Scientist: The binder covers a patch of mixed character: an acidic loop, a helix showing both nonpolar and arginine side chains, and further loops that add a lysine and more acid. The target is a response regulatory domain-containing protein from Donghicola, and the binder is a nanobody. Numbering runs sequentially along each chain.
Target sequence: MRVALIEDDDLHAEVVGRWMARESRVVFKRFHSATEFLDSLTSNDSDLPDVVFVDYHLGESTGAEFVTKIRGMTDARSDIGIVLFSGVDIVEFSEILEGLDVDGFLLKDDLSRERLTMVAGLAVQSSHRRQELSELKGR
Starting nanobody: QVQLQESGGGLVQPGGSLRLSCAASGSISQINNYGWYRQAPGKQRELVAAIFNGGDTDYADSVKGRFTISRDNAKNTVYLQMNSLKPEDTAVYYCTALIRGALRSYWGQGTQVTVSS

Here is the predicted structure of the unmutated complex.
């Protein structure tokens, strides 16, 4: 399983990275920005992540803008698993989620090894179903 | 506003022990996650230990078995028990905390730990 994280807060990025590195058969990469991640998708790296965890607040932009950009692509990149990873209040988070095409969410308040692993696995399953549907429709 | 204040640093001989404390003050609803970082001169900052609301912990490999992170939620305080100290542990130690609903972690100003014979 290939896992990417877009997070500029070092505490959460480093803990997630260590927990993922201890998981069998996980390849993990951290990105500090959405731009850095998107550049990696266009730099001849043919290995797409199975799931990307993205912080809702990315400094100059939001995780919502990132989701919209990925889902608007016309190839297999549009089908990657996306998990919102945020420290926002749960009420605000519910409102944010209503309009977004994501495969999961994880509040930083609820971060645990078990929840991280569970949310990643469910998001990969959701992404695989999205990919199958896209292939049937011819995109 | 939230302030974090580290204490308990100092000079210690190799093989010695220190206990760092970090007390949070200000407008605090709930502290969910704590971390301890360290930075030696000329080196990048390193996450040493973290403790989460659910009780999960994480340690850098270089400190496993020697350092223990713990928290006292009633006092809004995190601790780092440092045993079997080595000269390589010499650094400024910073605590960090994520307050419930905050967008980013808060940071303390740091406390010096010097391990020298």
């Amino acid at each position: 399983m290939r896992v990417a994280l877009i997070e500029d807060d070092d505490l959460h990025a480093e803990v997630v990275g260590r927990w993922m590195a201890r998981e069998s058969r996980v390849v993990f990469k951290r990105f500090h920005s959405a731009t850095e991640f998107l550049d990696s998708l266009t730099s001849n790296d043919s290995d797409l992540p199975d799931v990307v965890f993205v912080d809702y607040h990315l400094g100059e932009s939001t995780g919502a803008e990132f989701v919209t950009k990925i889902r608007g692509m016309t190839d297999a990149r549009s089908d990657i698993g996306i998990v919102l990873f945020s420290g926002v209040d749960i009420v605000e988070f519910s409102e944010i989620l209503e309009g977004l095409d994501v495969d999961g969410f994880l509040l930083k308040d609820d971060l645990s090894r078990e929840r991280l692993t569970m949310v990643a696995g469910l998001a990969v399953q959701s992404s695989h179903r999205r990919q199958e549907l896209s292939e049937l429709k011819g995109r | 506003q939230v302030q974090l204040q580290e204490s308990g640093g100092g000079l210690v001989q190799p093989g010695g022990s220190l206990r760092l404390s970090c007390a949070a003050s200000g407008s605090i609803s709930q502290i969910n996650n704590y971390g301890w970082y360290r930075q030696a001169p000329g080196k990048q900052r390193e996450l040493v230990a973290a403790i989460f609301n659910g009780g999960d912990t994480d340690y850098a490999d270089s400190v496993k078995g020697r350092f223990t992170i713990s928290r006292d939620n009633a006092k809004n305080t995190v601790y780092l028990q440092m045993n079997s100290l080595k000269p390589e542990d010499t650094a400024v130690y910073y605590c960090t905390a994520l307050i419930r609903g905050a967008l980013r972690s808060y940071w303390g100003q740091g406390t010096q730990v010097t391990v020298s014979s």
Which contacts does the starting design make?

Colleague: First, a caution: all the structures and outcomes we discuss are computed, and none has been measured. In the starting model, the binder's R100 and R104 form salt bridges with the target's D109 and D8. On the target's helix, binder F52 packs against V15 and W19, and also reaches L111, while binder D58 pairs with R18 and R22. Binder Y37 hydrogen-bonds to the backbone of D10 and L11, and binder L47 lies along E14 and R18.

Scientist: Take N53V first. N53 is in CDR2, only just reaching the target's D109. What does valine do there?

Colleague: Predicted binding is reduced, so the starting design stays the best design so far. The model finds no reliable placement for V53, so there are no new contacts to read. One likely reason is polarity: valine's side chain cannot hydrogen-bond, and its neighbor is an acid.

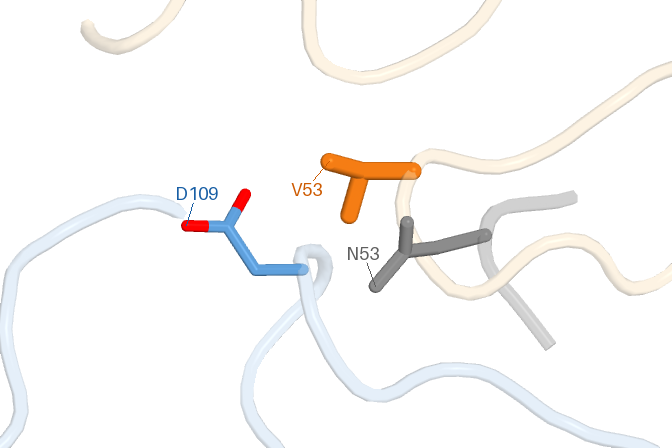
Close-up of N53V with the target's D109; the old side chain is gray, the new one orange and the target's residue blue. Only one of the repeated predictions is pictured each time, with dashes for its possible hydrogen bonds; only those that persist from model to model count as bonds in the text.

Scientist: The next step is G35L. G35 sits in CDR1 and has only a marginal contact with the target's L11. Is there use for a larger side chain?

Colleague: The mutation is predicted to be severely damaging, and it is dropped. Again the model gives no trustworthy position for the new residue. Glycine has no side chain beyond a hydrogen, so leucine's bulk may simply not fit.

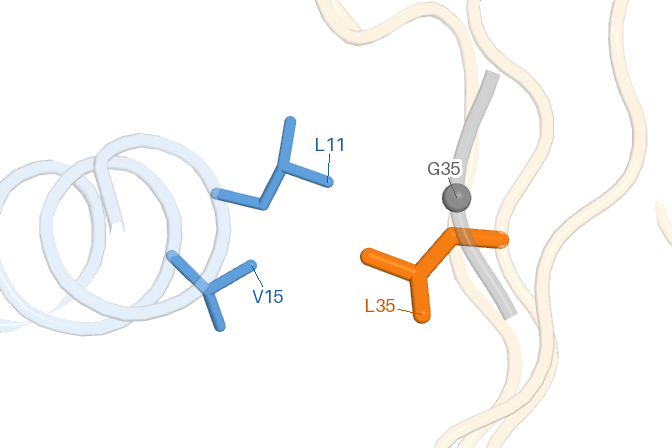
Close-up of G35L with the target's L11 and V15.

Scientist: Now CDR3, with L98K. L98 packs against the target's H12 and K108. How does lysine fare?

Colleague: It is disfavored by the calculation, and L98 stays. K98 has no dependable modelled contacts. Charge offers a plausible reason: the mutation swaps a nonpolar side chain for a positive one close to the target's own lysine, K108.

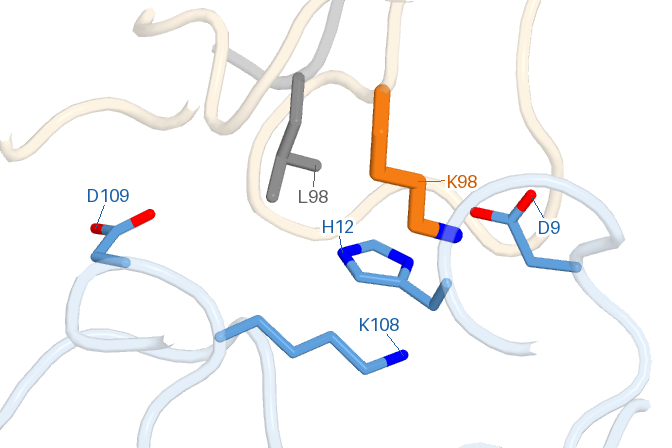
Close-up of L98K with the target's D9, H12, K108 and D109.

Scientist: Same position, different chemistry: L98F. Leucine's partners are still H12 and K108. What changes with an aromatic ring?

Colleague: This one is expected to enhance affinity, and the design carrying F98 becomes the best design so far. F98 packs on the same two target residues, H12 and K108, so the list of contacts alone doesn't explain the gain. Phenylalanine is larger and aromatic, and may cover them more fully.

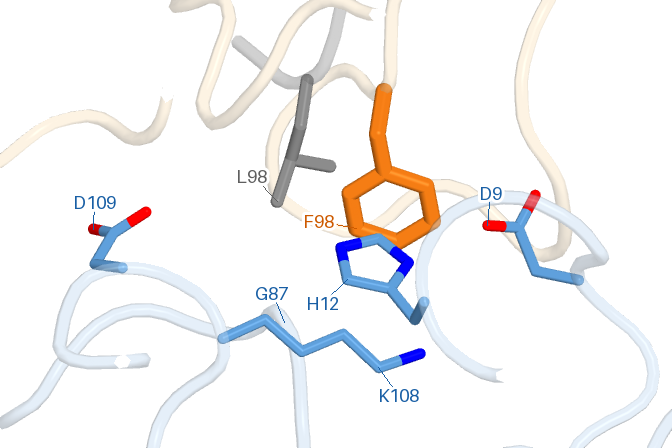
Close-up of L98F with the target's D9, H12, G87, K108 and D109.

Scientist: With F98 in place, G35W returns to the CDR1 glycine, which still has little more than a brush with the target's L11. What does tryptophan do?

Colleague: Predicted binding is strongly reduced, so G35 remains. W35 does pack on the target's V15, and binder N53 gains a hydrogen bond to D110. But binder N33 loses its hydrogen bond to H12, and L47 loses its packing on L11. A very large side chain probably disturbs its neighbors here, which fits what leucine does at the same position.

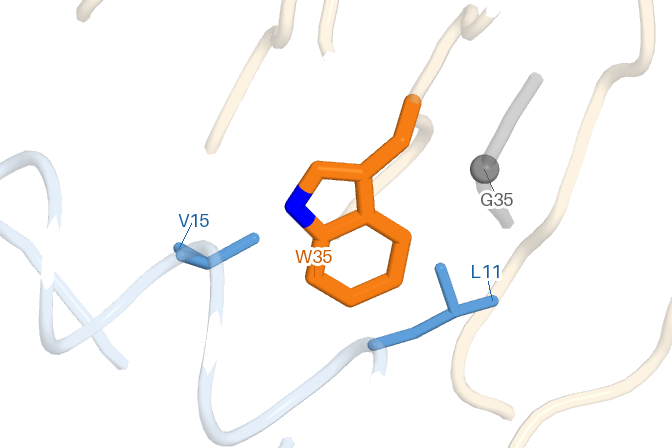
Close-up of G35W with the target's L11 and V15.

Scientist: The next step makes two CDR1 mutations together, N32L + Y34W. N32 hydrogen-bonds to and packs on the target's D109; Y34 hardly meets L11. What happens when both change?

Colleague: The pair is predicted to stabilize the complex, and both mutations are carried forward with F98. L32 packs on the target's G87 and D109, while W34 still has only a slight contact with L11. Binder R100 also gains a hydrogen bond to the backbone of V88, though D58 no longer packs on V15. Leucine's nonpolar contact may make up for the lost hydrogen bond, but the two mutations are never separated, so neither can take the credit.

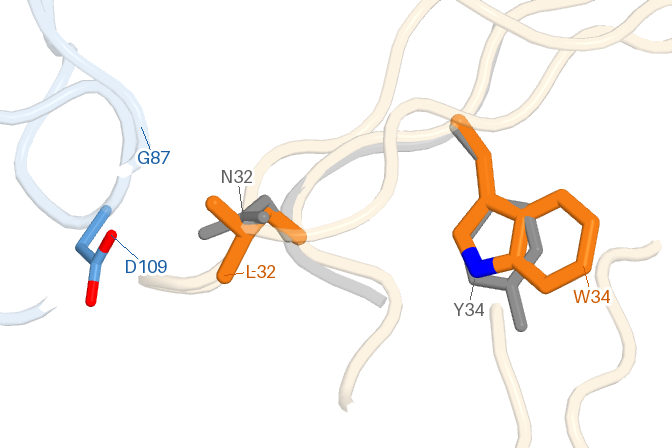
Close-up of N32L + Y34W with the target's G87 and D109.

Scientist: Then two in CDR3: F98V + R104N. F98 now packs on the target's H12, G87 and K108, and R104 packs on D8 and holds a salt bridge with it. Can smaller side chains do the job?

Colleague: The combination is predicted to destabilize the complex severely, so F98 and R104 stay. V98 keeps only H12, and N104 has no lasting contact with the target. Binder N33 and Y37 each lose a hydrogen bond to the target's backbone. Less nonpolar surface and a missing positive charge could both contribute; this step cannot say how much each matters.

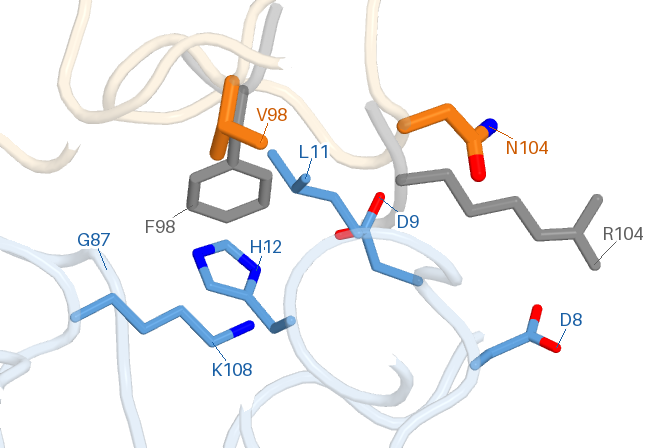
Close-up of F98V + R104N with the target's D8, D9, L11, H12, G87 and K108.

Scientist: Over to CDR2 and F52K. F52 packs on the target's V15, W19 and L111. What if a lysine points there?

Colleague: The calculation strongly disfavors it, and F52 is kept. K52 has no reliable position in the model. The likely problem is a charged side chain facing a largely nonpolar patch.

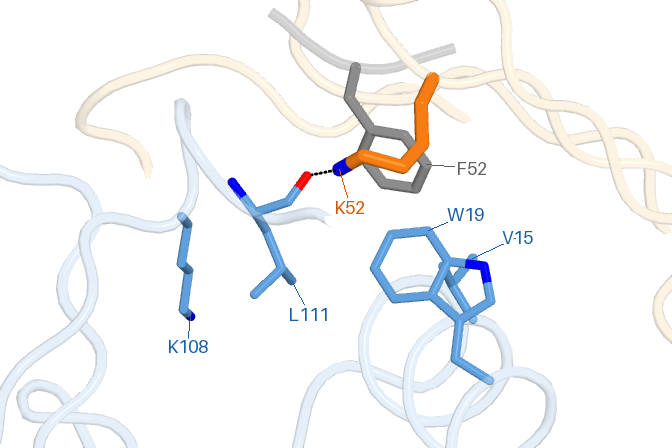
Close-up of F52K with the target's V15, W19, K108 and L111.

Scientist: Another pair: G35F + L103M. G35 makes its usual faint contact with the target's L11, while L103, in CDR3, packs on H57, L58 and G59. What does the prediction say?

Colleague: Affinity is expected to be sharply reduced, and the best design so far is unchanged. Neither new side chain is placed with any certainty. Phenylalanine's size at position 35 is a reasonable suspect, given the results with leucine and tryptophan, but the effect of L103M alone remains unknown.

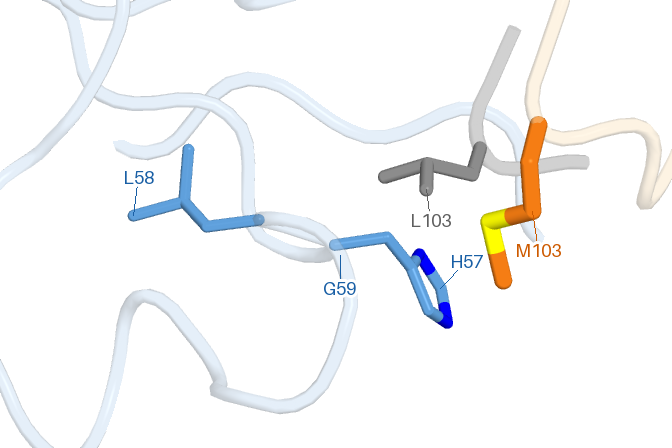
Close-up of L103M with the target's H57, L58 and G59.

Scientist: Back to position 52 with F52D, this time a negative charge. Phenylalanine's partners there are the target's V15, W19 and L111. Does the sign of the charge matter?

Colleague: Apparently it doesn't rescue the position: the mutation is predicted to be highly damaging, and F52 stays. D52 has no dependable placement either. Since lysine and aspartate both fail, the shared problem may be charge itself beside nonpolar side chains.

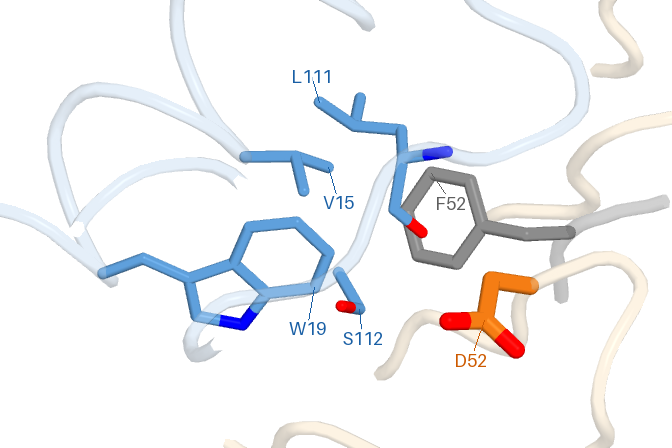
Close-up of F52D with the target's V15, W19, L111 and S112.

Scientist: F98I now. F98 packs on the target's H12, G87 and K108. Isoleucine is nonpolar too, so is that enough?

Colleague: Not according to the model, where predicted binding is greatly reduced, so F98 is retained. I98 shifts to D9, L11 and H12, giving up G87 and K108. Binder N33 also loses its hydrogen bond to the backbone of K108. Isoleucine is smaller and has no aromatic ring, which may leave it unable to cover the same surface.

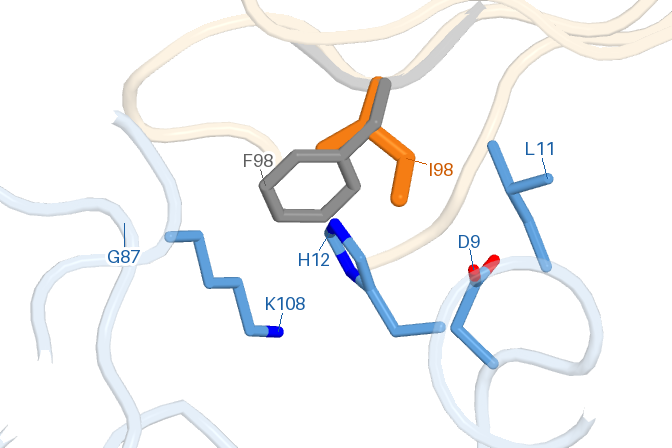
Close-up of F98I with the target's D9, L11, H12, G87 and K108.

Scientist: A little earlier in CDR3 comes T96I. T96 lies at the edge of contact with the target's L11. Does a larger nonpolar side chain pay off there?

Colleague: The mutation is predicted to be tolerated, with affinity about the same, and the best design so far keeps T96. I96 does pack on L11, as expected for two nonpolar side chains. Binder D56 also gains packing on S112 and a hydrogen bond to the backbone of R113. The contacts don't explain why these additions bring no overall benefit.

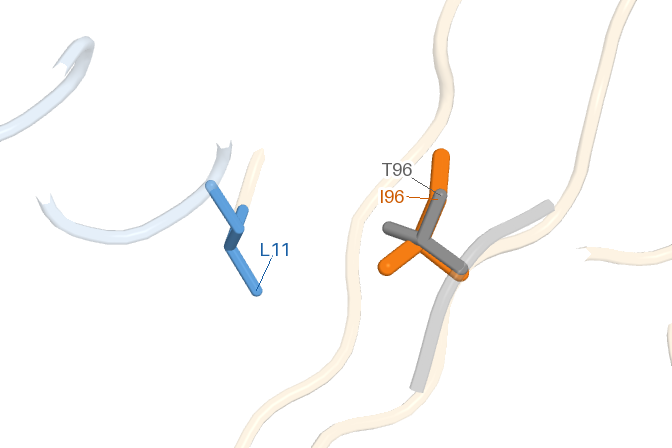
Close-up of T96I with the target's L11.

Scientist: And T96S, which trims the same threonine beside L11?

Colleague: Predicted binding is reduced, so T96 stays. S96 still only grazes L11, and binder Y37 loses its hydrogen bond to the backbone of D10. Serine lacks threonine's methyl group, and that small loss of nonpolar bulk may matter, though the evidence is thin.

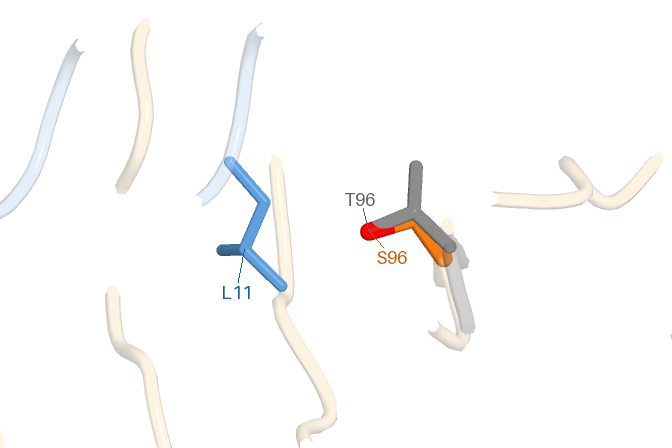
Close-up of T96S with the target's L11.

Scientist: The next step joins two loops: N53W + R104Y. N53 now packs on the target's D109, and R104 holds D8 through packing and a salt bridge. Can aromatic side chains take over?

Colleague: Together they are predicted to weaken binding badly, and both original residues remain. W53 has less contact with D109 than asparagine has, and Y104 only skims D9. Tyrosine lacks arginine's positive charge, so losing the pairing with D8 is a likely factor, but the two mutations are not tested apart.

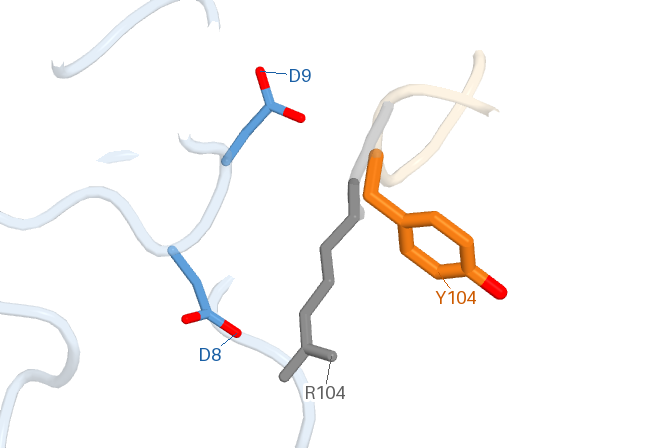
Close-up of R104Y with the target's D8 and D9.

Scientist: F52W keeps position 52 aromatic. Phenylalanine covers the target's V15, W19 and L111. Does tryptophan do the same?

Colleague: It touches the same three residues, yet the mutation is predicted to destabilize the complex by a wide margin, and F52 holds its place. The contacts don't account for that. Tryptophan's greater size may be too much for this spot, but that is only a guess.

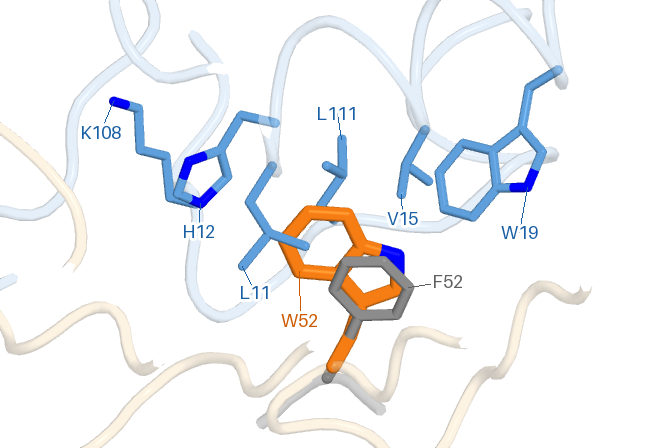
Close-up of F52W with the target's L11, H12, V15, W19, K108 and L111.

Scientist: Two polar replacements come next, F52N + R100S. F52 has the same nonpolar partners as before. R100 has a salt bridge with the target's D109, a hydrogen bond to the backbone of V88, and packing on V88 and D89. What is the result?

Colleague: A large predicted loss of affinity, with neither mutation kept. The model cannot place N52 or S100 convincingly. The pair exchanges a nonpolar side chain for a polar one and removes a positive charge near acids; either change could hurt, and their shares can't be divided.

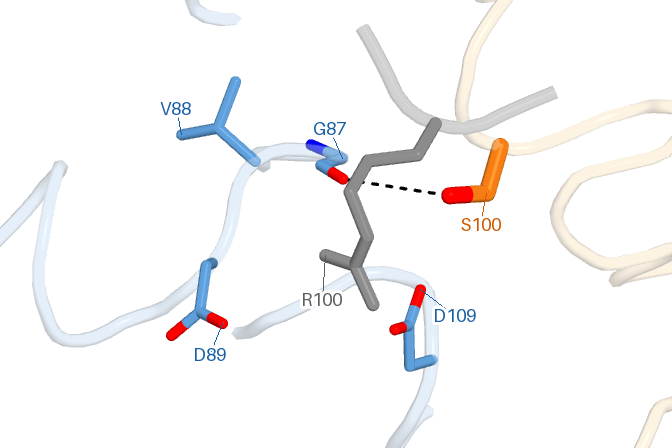
Close-up of R100S with the target's G87, V88, D89 and D109.

Scientist: F98G strips position 98 of its side chain, leaving nothing to pack on the target's H12, G87 and K108. How much is lost?

Colleague: A great deal, by the calculation: the mutation is strongly disfavored, and F98 stays. G98 has just a faint contact with L11. Binder N33 loses its hydrogen bond to the backbone of K108, and binder G101 loses a backbone-to-backbone hydrogen bond with G87. Missing nonpolar bulk is the simplest explanation.

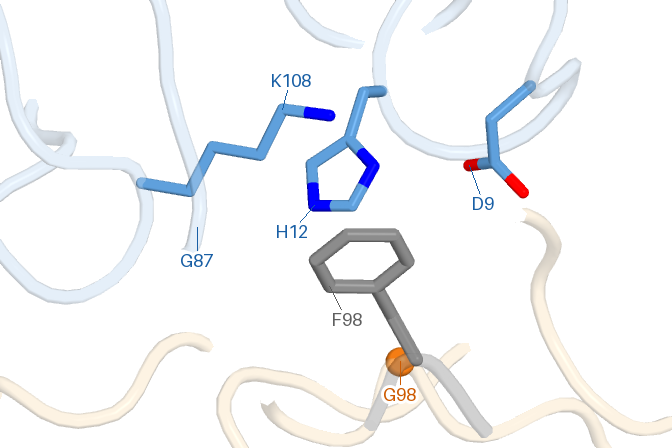
Close-up of F98G with the target's D9, H12, G87 and K108.

Scientist: Position 52 again, with F52L. Phenylalanine packs on the target's V15, W19 and L111. What does the smaller leucine do?

Colleague: It is predicted to be advantageous, and L52 joins the best design so far. L52 keeps W19 and L111 but gives up V15. Around it, binder N53 gains a hydrogen bond to the backbone of D109, and D56 packs on W19 and S112. On the other side of the ledger, R100 loses its hydrogen bond to the backbone of V88. Leucine may suit the site by staying nonpolar while taking up less room.

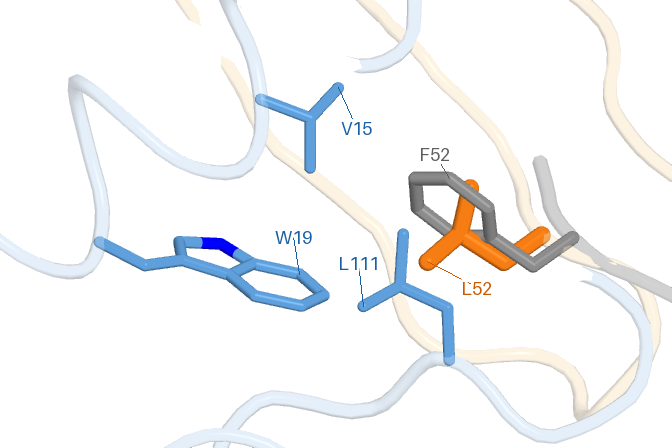
Close-up of F52L with the target's V15, W19 and L111.

Scientist: So which design stands at the end?

Colleague: The one carrying N32L + Y34W + F52L + L98F, whose predicted binding is far better than that of the starting design.
Final nanobody: QVQLQESGGGLVQPGGSLRLSCAASGSISQILNWGWYRQAPGKQRELVAAILNGGDTDYADSVKGRFTISRDNAKNTVYLQMNSLKPEDTAVYYCTAFIRGALRSYWGQGTQVTVSS

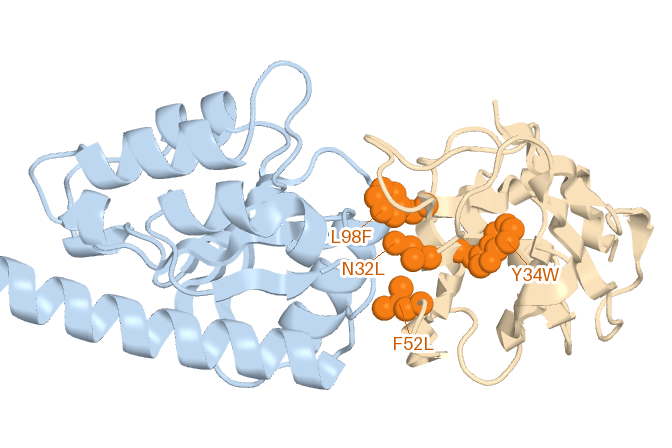
The whole final complex, with the target pale blue, the binder pale orange, and the side chains that differ from the start shown as orange spheres.

Scientist: What, then, does this target want from a binder?

Colleague: At position 98, the predictions favor phenylalanine against the target's H12, G87 and K108. Leucine is second to it; lysine, isoleucine and glycine all score as losses, and valine fails in a pair. At position 52, they favor a mid-sized nonpolar side chain facing W19 and L111: leucine over phenylalanine, with tryptophan, lysine and aspartate to be avoided, and asparagine doubtful because it is tested only alongside R100S.

Position 35 should stay glycine, since leucine and tryptophan are both predicted to be very damaging and phenylalanine fails in a pair. Position 53 favors asparagine near D109 over valine; tryptophan's failure there is shared with R104Y. At position 96, threonine and isoleucine look equivalent, and serine looks worse. Leucine at 32 and tryptophan at 34 are favored only as a pair.

The target's acids call for positive partners, and in the final model R100 pairs with D109 and R104 with D8. Replacing either arginine coincides with a large predicted loss, though always with a second mutation present. On the helix, the target's R18 and R22 call for acid, which binder D58 supplies, while Y37 and N33 hydrogen-bond to the target's backbone. Those last three positions are never varied, so their importance is inferred from contacts alone.